Scientist: The target is a NUDIX domain protein from Rhodobacterales: MNNSEDKAHRQQQAAALCLKHRKGKLSVLMITSRKTKRWILPKGWLEEDKTEAEVALMEAWEEAGVIADPTSPALIGSYHYVKRLRGAQEVPLEVNVYRIAPCTLAKRYPEKKQRQRKWVSLKKAAKMVDEQSLKRLLLAQIESDEGNAGN

The starting minibinder is: QEDYEDADEEAEIEALREAFREFMKRMAERAESGGDGPSPEDQEETLREYQEFRKARFERRRRRARREEGEEEEEQ

Every structure and outcome here is computed, not measured.

Scientist: Claim: the I13N/E75R variant is predicted to bind better than the starting design. Agree or disagree?

Colleague: Disagree; it comes out about equal. Binder helix 1 loses a hydrophobic side chain and helix 2 has a charge reversed, but neither design settles reliably on the target. The start remains the incumbent.

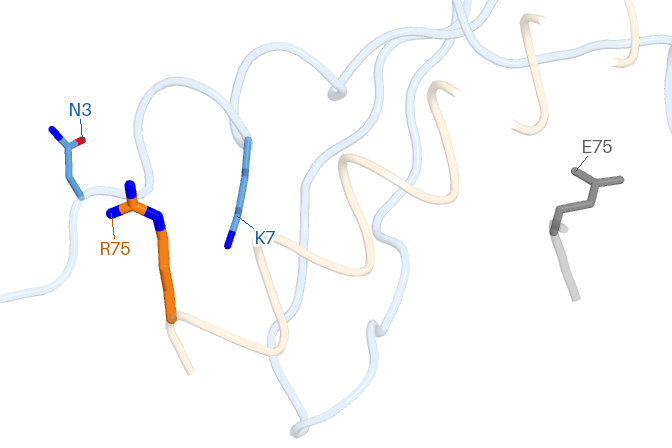
E75R near target Asn3 and Lys7, with the old binder overlaid on the new pose; old side chains are gray, new ones orange and target residues blue. In every panel, a dashed line is a polar contact in that particular model; the text goes by what most predictions agree on, which may be fewer bonds.

Scientist: Is F53L predicted to be better, worse or the same?

Colleague: The same. With a smaller hydrophobic residue in helix 2, the binder's placement stays uncertain.

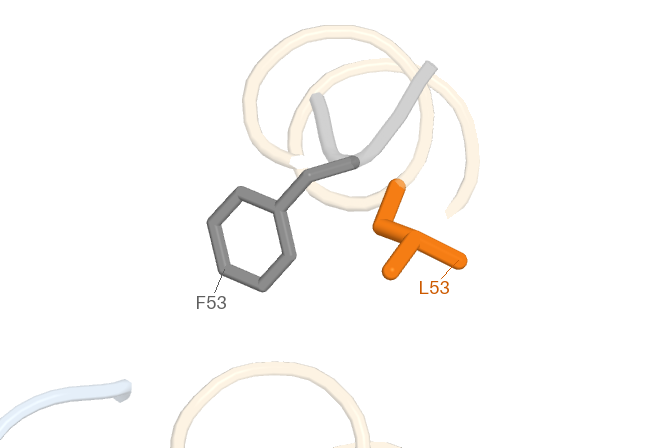
F53L, with the old binder overlaid and no target residue nearby.

Scientist: Does E74I improve predicted binding?

Colleague: No, it's roughly neutral. Trading an acid for a branched hydrocarbon near the end of helix 2 yields no dependable pose.

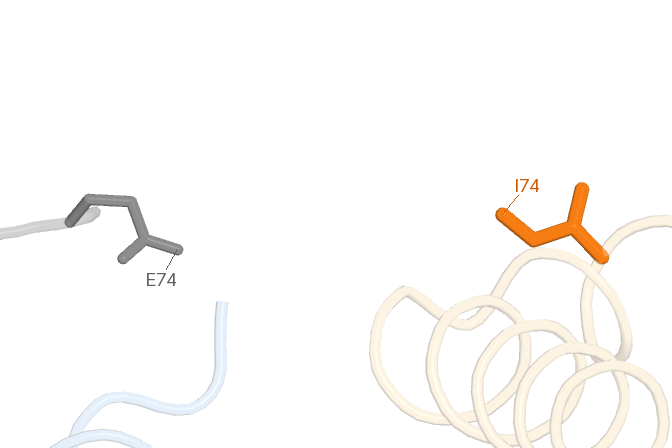
E74I, with the old binder overlaid and no target residue in range.

Scientist: Tell me what E73L does to predicted affinity.

Colleague: Leaves it about unchanged. This similar swap next door also fails to fix the binder in place.

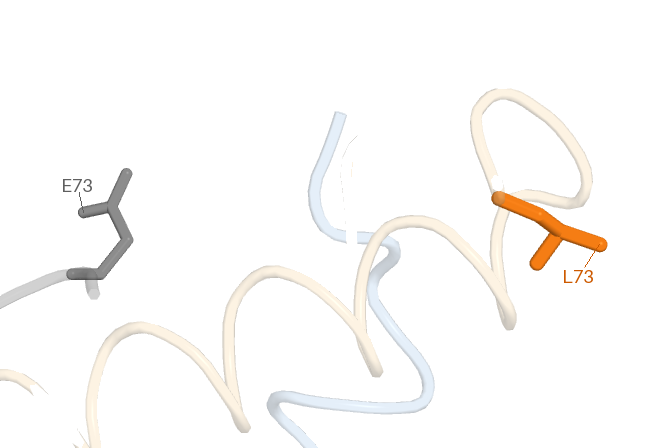
E73L, with the old binder overlaid and no target residue close by.

Scientist: Is R17T/P38D expected to bind less or more avidly?

Colleague: Less avidly. Helix 1 loses a positive charge and the connecting loop gains a negative one. Neither design docks convincingly, so contacts can't explain the drop.

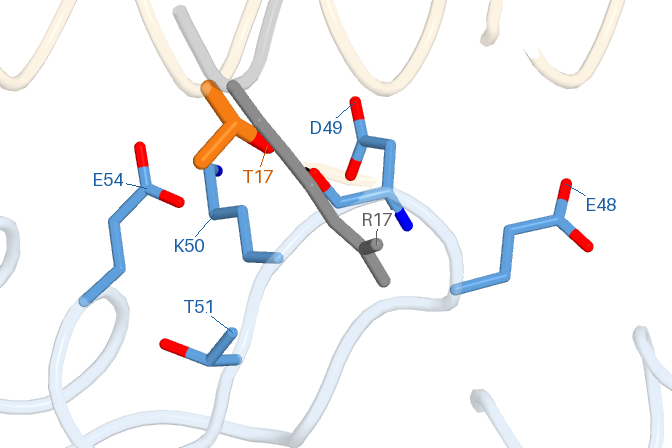
R17T with target Asp49, Lys50 and Glu54.

Scientist: Claim: I13K is a better binder in the predictions. Agree?

Colleague: Disagree; it's about equal. Lysine, like asparagine at this helix 1 position, leaves the pose unresolved. The starting design stands.

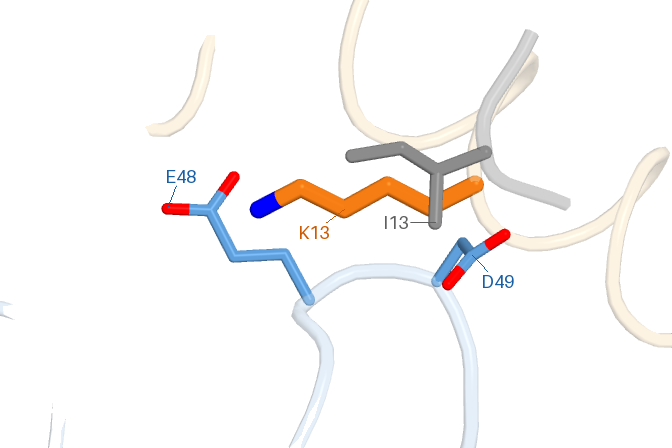
I13K with target Glu48 and Asp49.

Scientist: How does Q43E compare in the predictions: better, worse or the same?

Colleague: Far better, and it becomes the incumbent. A credible pose emerges, with Glu43, early in binder helix 2, lying against target Ala106 and Lys107 and hydrogen-bonding to the Lys107 backbone. That loop also carries Arg108, so a negative charge plausibly suits it better than neutral glutamine.

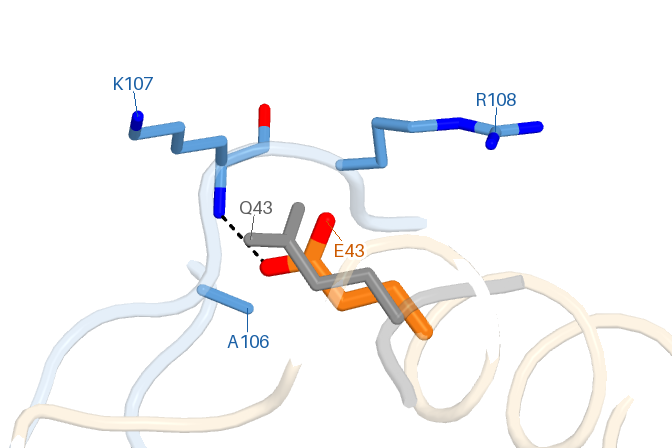
Q43E with target Ala106, Lys107 and Arg108.

Scientist: Does Q76M improve modelled binding?

Colleague: No, it's roughly neutral, so Q43E alone carries forward. The binder's last residue makes no lasting contact as either glutamine or methionine.

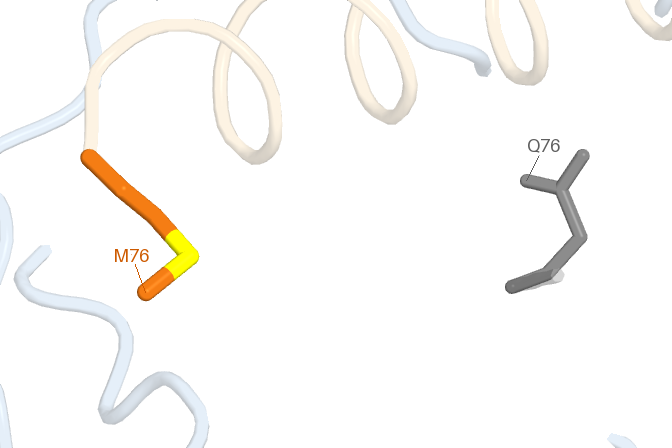
Q76M, with the old binder overlaid and no target residue nearby.

Scientist: Tell me what F20R/R64Y does to computed affinity.

Colleague: Lowers it sharply, and the defined pose is lost. In the incumbent, Phe20 of helix 1 rests on target Lys50, Glu54 and Met58, while Arg64 of helix 2 only grazes target Glu48. Replacing a packed ring with a charge is the likelier cause, though the substitutions aren't separated.

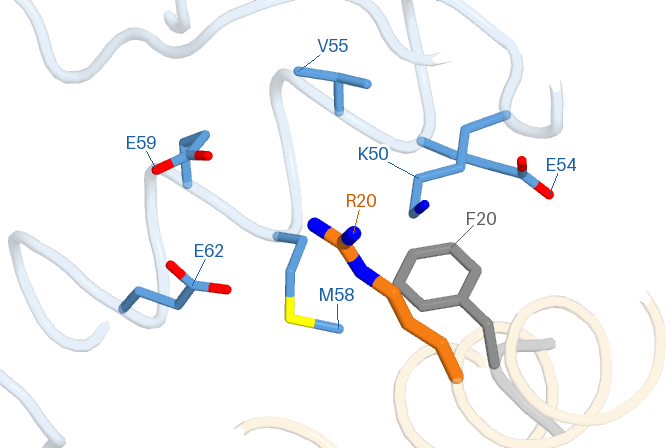
F20R with target Lys50, Glu54 and Met58.

Scientist: Is P38Q/R60M predicted to bind less or more avidly than the incumbent?

Colleague: About equally, so it isn't kept. In the binder's loop, Pro38 packs against target Ile67 and Ala106, whereas glutamine just brushes Ile67. In helix 2, Met60 trades a salt bridge to target Glu48 for packing on Asp49, and binder Arg64 takes over the bridge. Binder Glu43 moves to target Arg108, suggesting its backbone hydrogen bond is dispensable.

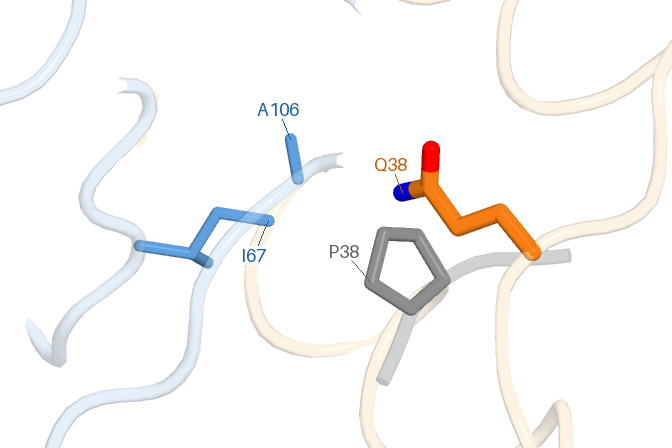
P38Q with target Ile67 and Ala106.

Scientist: Claim: R21F/Y50F is predicted to beat the incumbent. Agree or disagree?

Colleague: Disagree; it's far worse, with no reliable placement. Arg21 in binder helix 1 hardly reaches target Glu54, but Tyr50 in helix 2 packs on target Met58, Glu62 and Pro110 and hydrogen-bonds to Glu62. Phenylalanine lacks that hydroxyl, although the new ring at 21 could also be responsible.

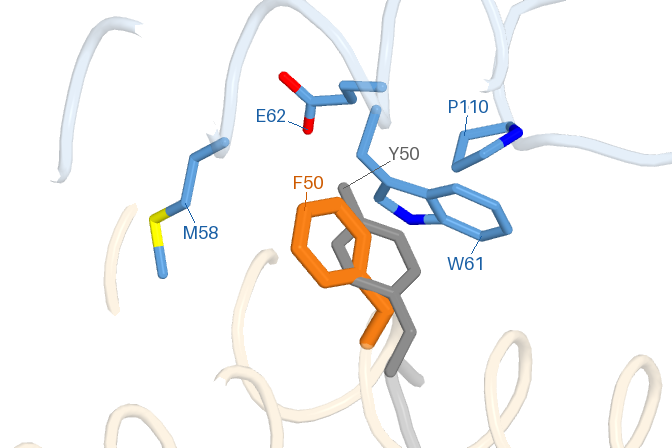
Y50F with target Met58, Trp61, Glu62 and Pro110.

Scientist: Is E44S/R57M computed to be better, worse or the same?

Colleague: Worse. Both sit in helix 2. Ser44 hydrogen-bonds to target Arg108, which glutamate only skimmed. Arg57 forms a salt bridge with target Glu47 but sits near the like-charged Lys50; methionine instead packs on Lys50 and Met58, and the pose shifts. Losing the bridge may outweigh those gains.

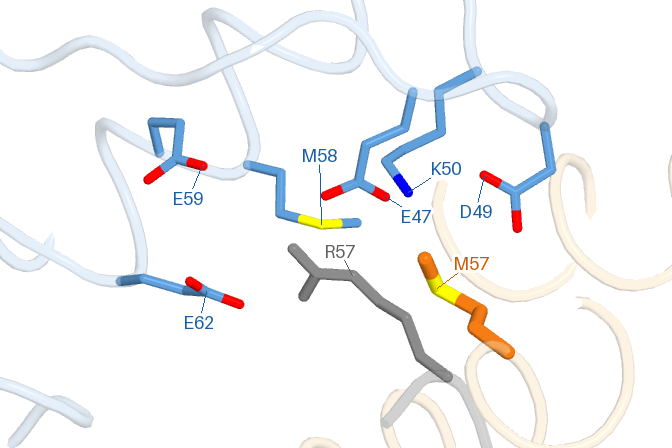
R57M with target Glu47, Lys50 and Met58.

Scientist: Does R57A/E75Q improve predicted binding?

Colleague: No, it makes it worse. Ala57 loses the bridge to target Glu47 and scarcely reaches Asp49, while binder position 75 stays out of steady contact. The pose shifts and binder Arg54 picks up Glu47. Simply removing the repulsion with target Lys50 seems insufficient.

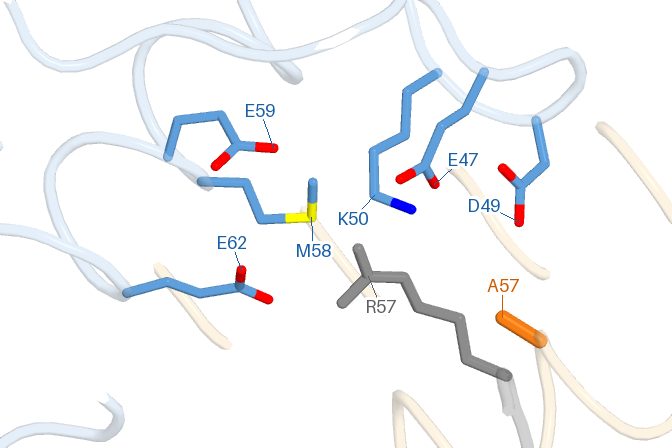
R57A with target Glu47, Asp49 and Lys50.

Scientist: Tell me what K25R/R57E does to expected affinity.

Colleague: Raises it, giving a new incumbent. Arg25 in helix 1 packs on target Pro70, which lysine only grazed. Glu57 forms a salt bridge with target Lys50, though it now neighbours the like-charged Glu47. The pose shifts: binder Arg17 pairs with target Glu54, and binder Phe20 moves onto Leu57. E44S/R57M shows those shifts too, so the new bridge or the Arg25 packing more likely explains the gain.

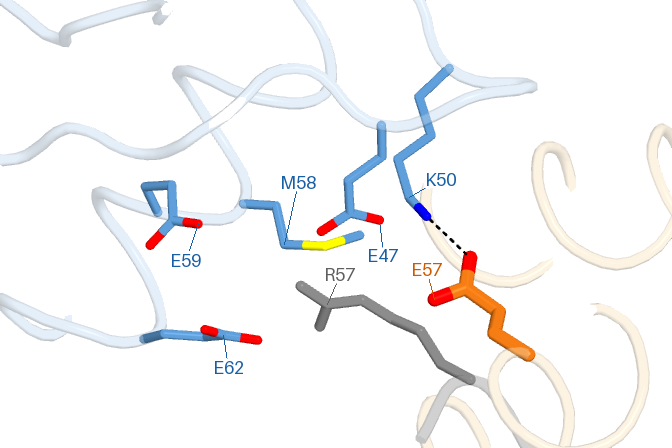
R57E with target Glu47 and Lys50.

Scientist: Is M24F modelled as binding less or more avidly?

Colleague: About equally, so methionine stays. Either residue at this helix 1 position packs on target Leu57, Trp61 and Pro70. That hydrophobic patch apparently accepts a ring, with binder Phe20 sliding back toward target Lys50 and Glu54.

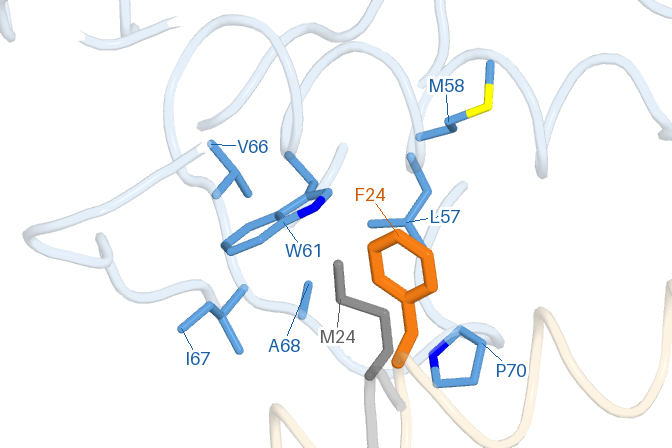
M24F with target Leu57, Trp61 and Pro70.

Scientist: Claim: A31S/Y50F has better predicted binding. Agree?

Colleague: Disagree; it's worse. Position 31 in binder helix 1 makes only glancing contact either way. Phe50 still packs on target Trp61, Glu62 and Pro110, and adds Met58, but loses the hydrogen bond to Glu62. Both variants containing Y50F decline, which suggests the hydroxyl matters without isolating it.

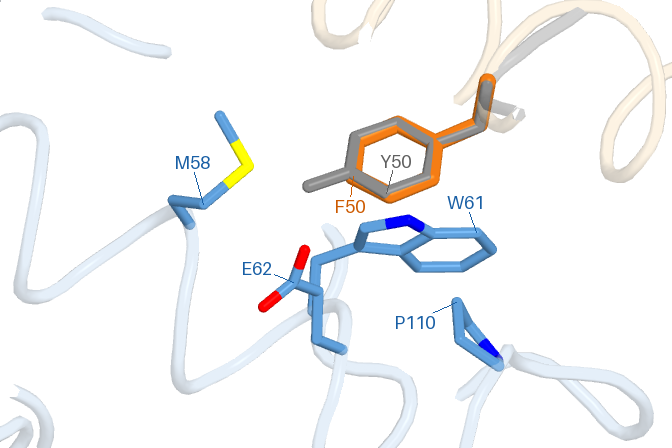
Y50F with target Met58, Trp61, Glu62 and Pro110.

Scientist: Do the predictions make R17N/A28S better, worse or the same?

Colleague: Worse. In helix 1, Asn17 replaces the salt bridge to target Glu54 with hydrogen bonds to Lys50 and the Asp49 backbone. Ser28 gains packing on target Ala68, but binder Met27 loses Trp61. The lost charge pair or the lost tryptophan contact could be the cost.

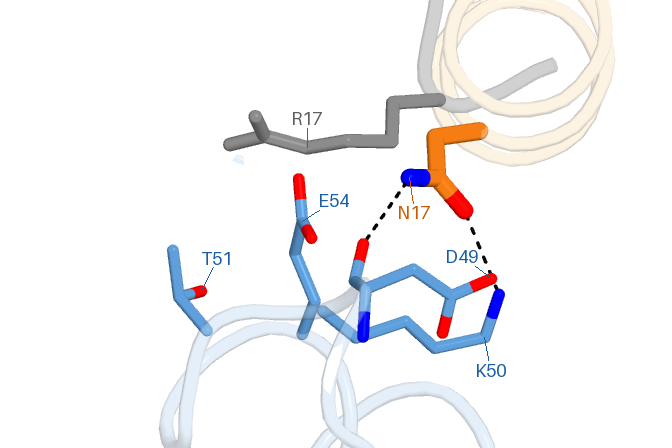
R17N with target Asp49, Lys50 and Glu54.

Scientist: Does R21A/R54K improve computed binding?

Colleague: Yes, and it becomes the incumbent. Ala21 keeps packing on target Pro70 but gives up a salt bridge to Glu54, against which binder Arg17 now also packs. In helix 2, Lys54 keeps the bridge to target Glu62, dropping arginine's contacts with Glu47 and Met58 and its closeness to Lys50. Less crowding of positive charges may help, but neither substitution can be credited alone.

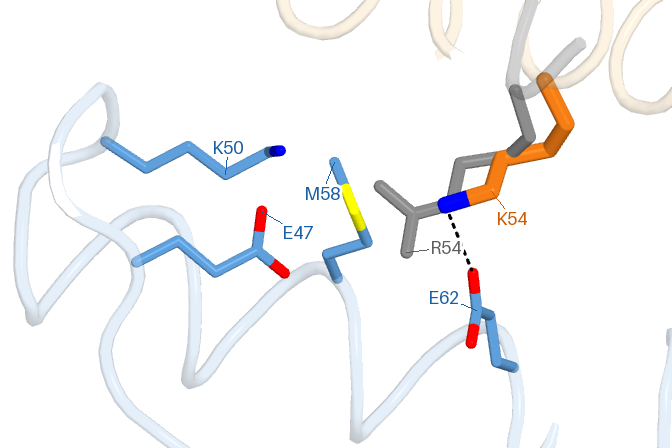
R54K with target Glu47, Lys50, Met58 and Glu62.

Scientist: Tell me what M24V/R25V does to predicted affinity.

Colleague: Lowers it greatly, and the pose dissolves, so the incumbent stays. Binder Met24 spans target Leu57, Trp61, Ile67 and Pro70, and binder Arg25 leans on Pro70. Valines are probably too short to cover that surface, and their branching suits a helix poorly.

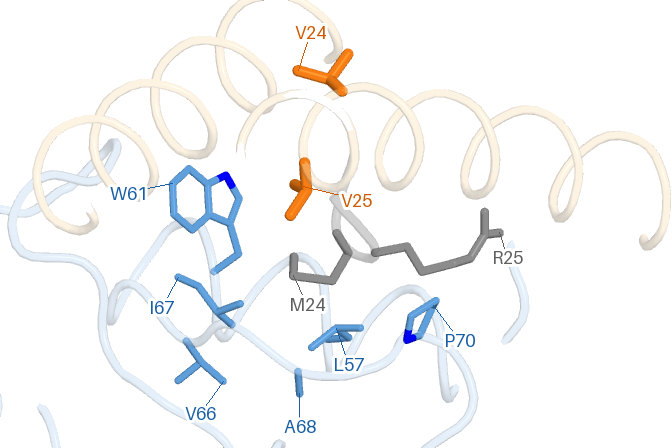
M24V/R25V overlaid on the earlier design's pose, with target Leu57, Trp61, Ile67 and Pro70.

Scientist: Which design is best overall?

Colleague: The one carrying R21A/K25R/Q43E/R54K/R57E. It is predicted to bind far better than the start, with a confidently modelled interface: QEDYEDADEEAEIEALREAFAEFMRRMAERAESGGDGPSPEDEEETLREYQEFKKAEFERRRRRARREEGEEEEEQ

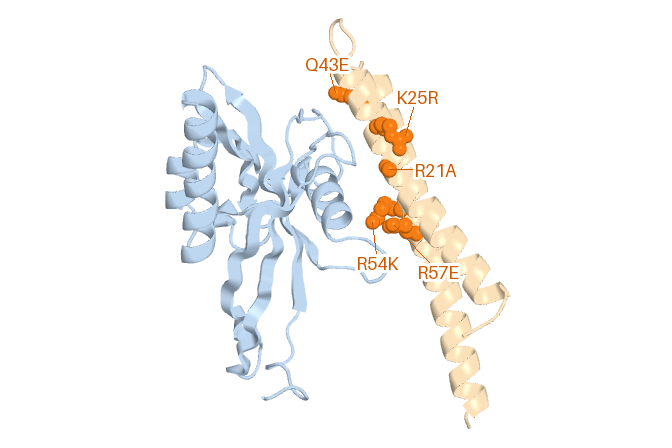
The final complex, with the target pale blue, the binder pale orange and side chains changed from the start as orange spheres.

Scientist: What does this target want from a binder?

Colleague: The predictions favor a hydrophobic core covering target Leu57, Met58, Trp61, Ile67 and Pro70. Binder Phe20, Phe23, Met24 and Met27 supply it from helix 1, and Leu47, Tyr50 and Phe53 from helix 2. Position 24 takes methionine or phenylalanine, and position 50 seems to prefer tyrosine, whose hydroxyl reaches target Glu62.

Around that core, they favor matched charges. Binder Glu43, the only substitution shown to help on its own, sits with Glu44 beside target Arg108. Binder Arg17 pairs with target Glu54, binder Lys54 with target Glu62, and binder Glu57 with target Lys50. Against target Pro70, alanine at 21 and arginine at 25 fit well.

Judging mostly from paired substitutions, the predictions disfavor a charge at 20, valines at 24 and 25, losing Arg17 or the Tyr50 hydroxyl, and neutral residues at 57. Changes to the binder's tail, from 73 to 76, bring no predicted benefit.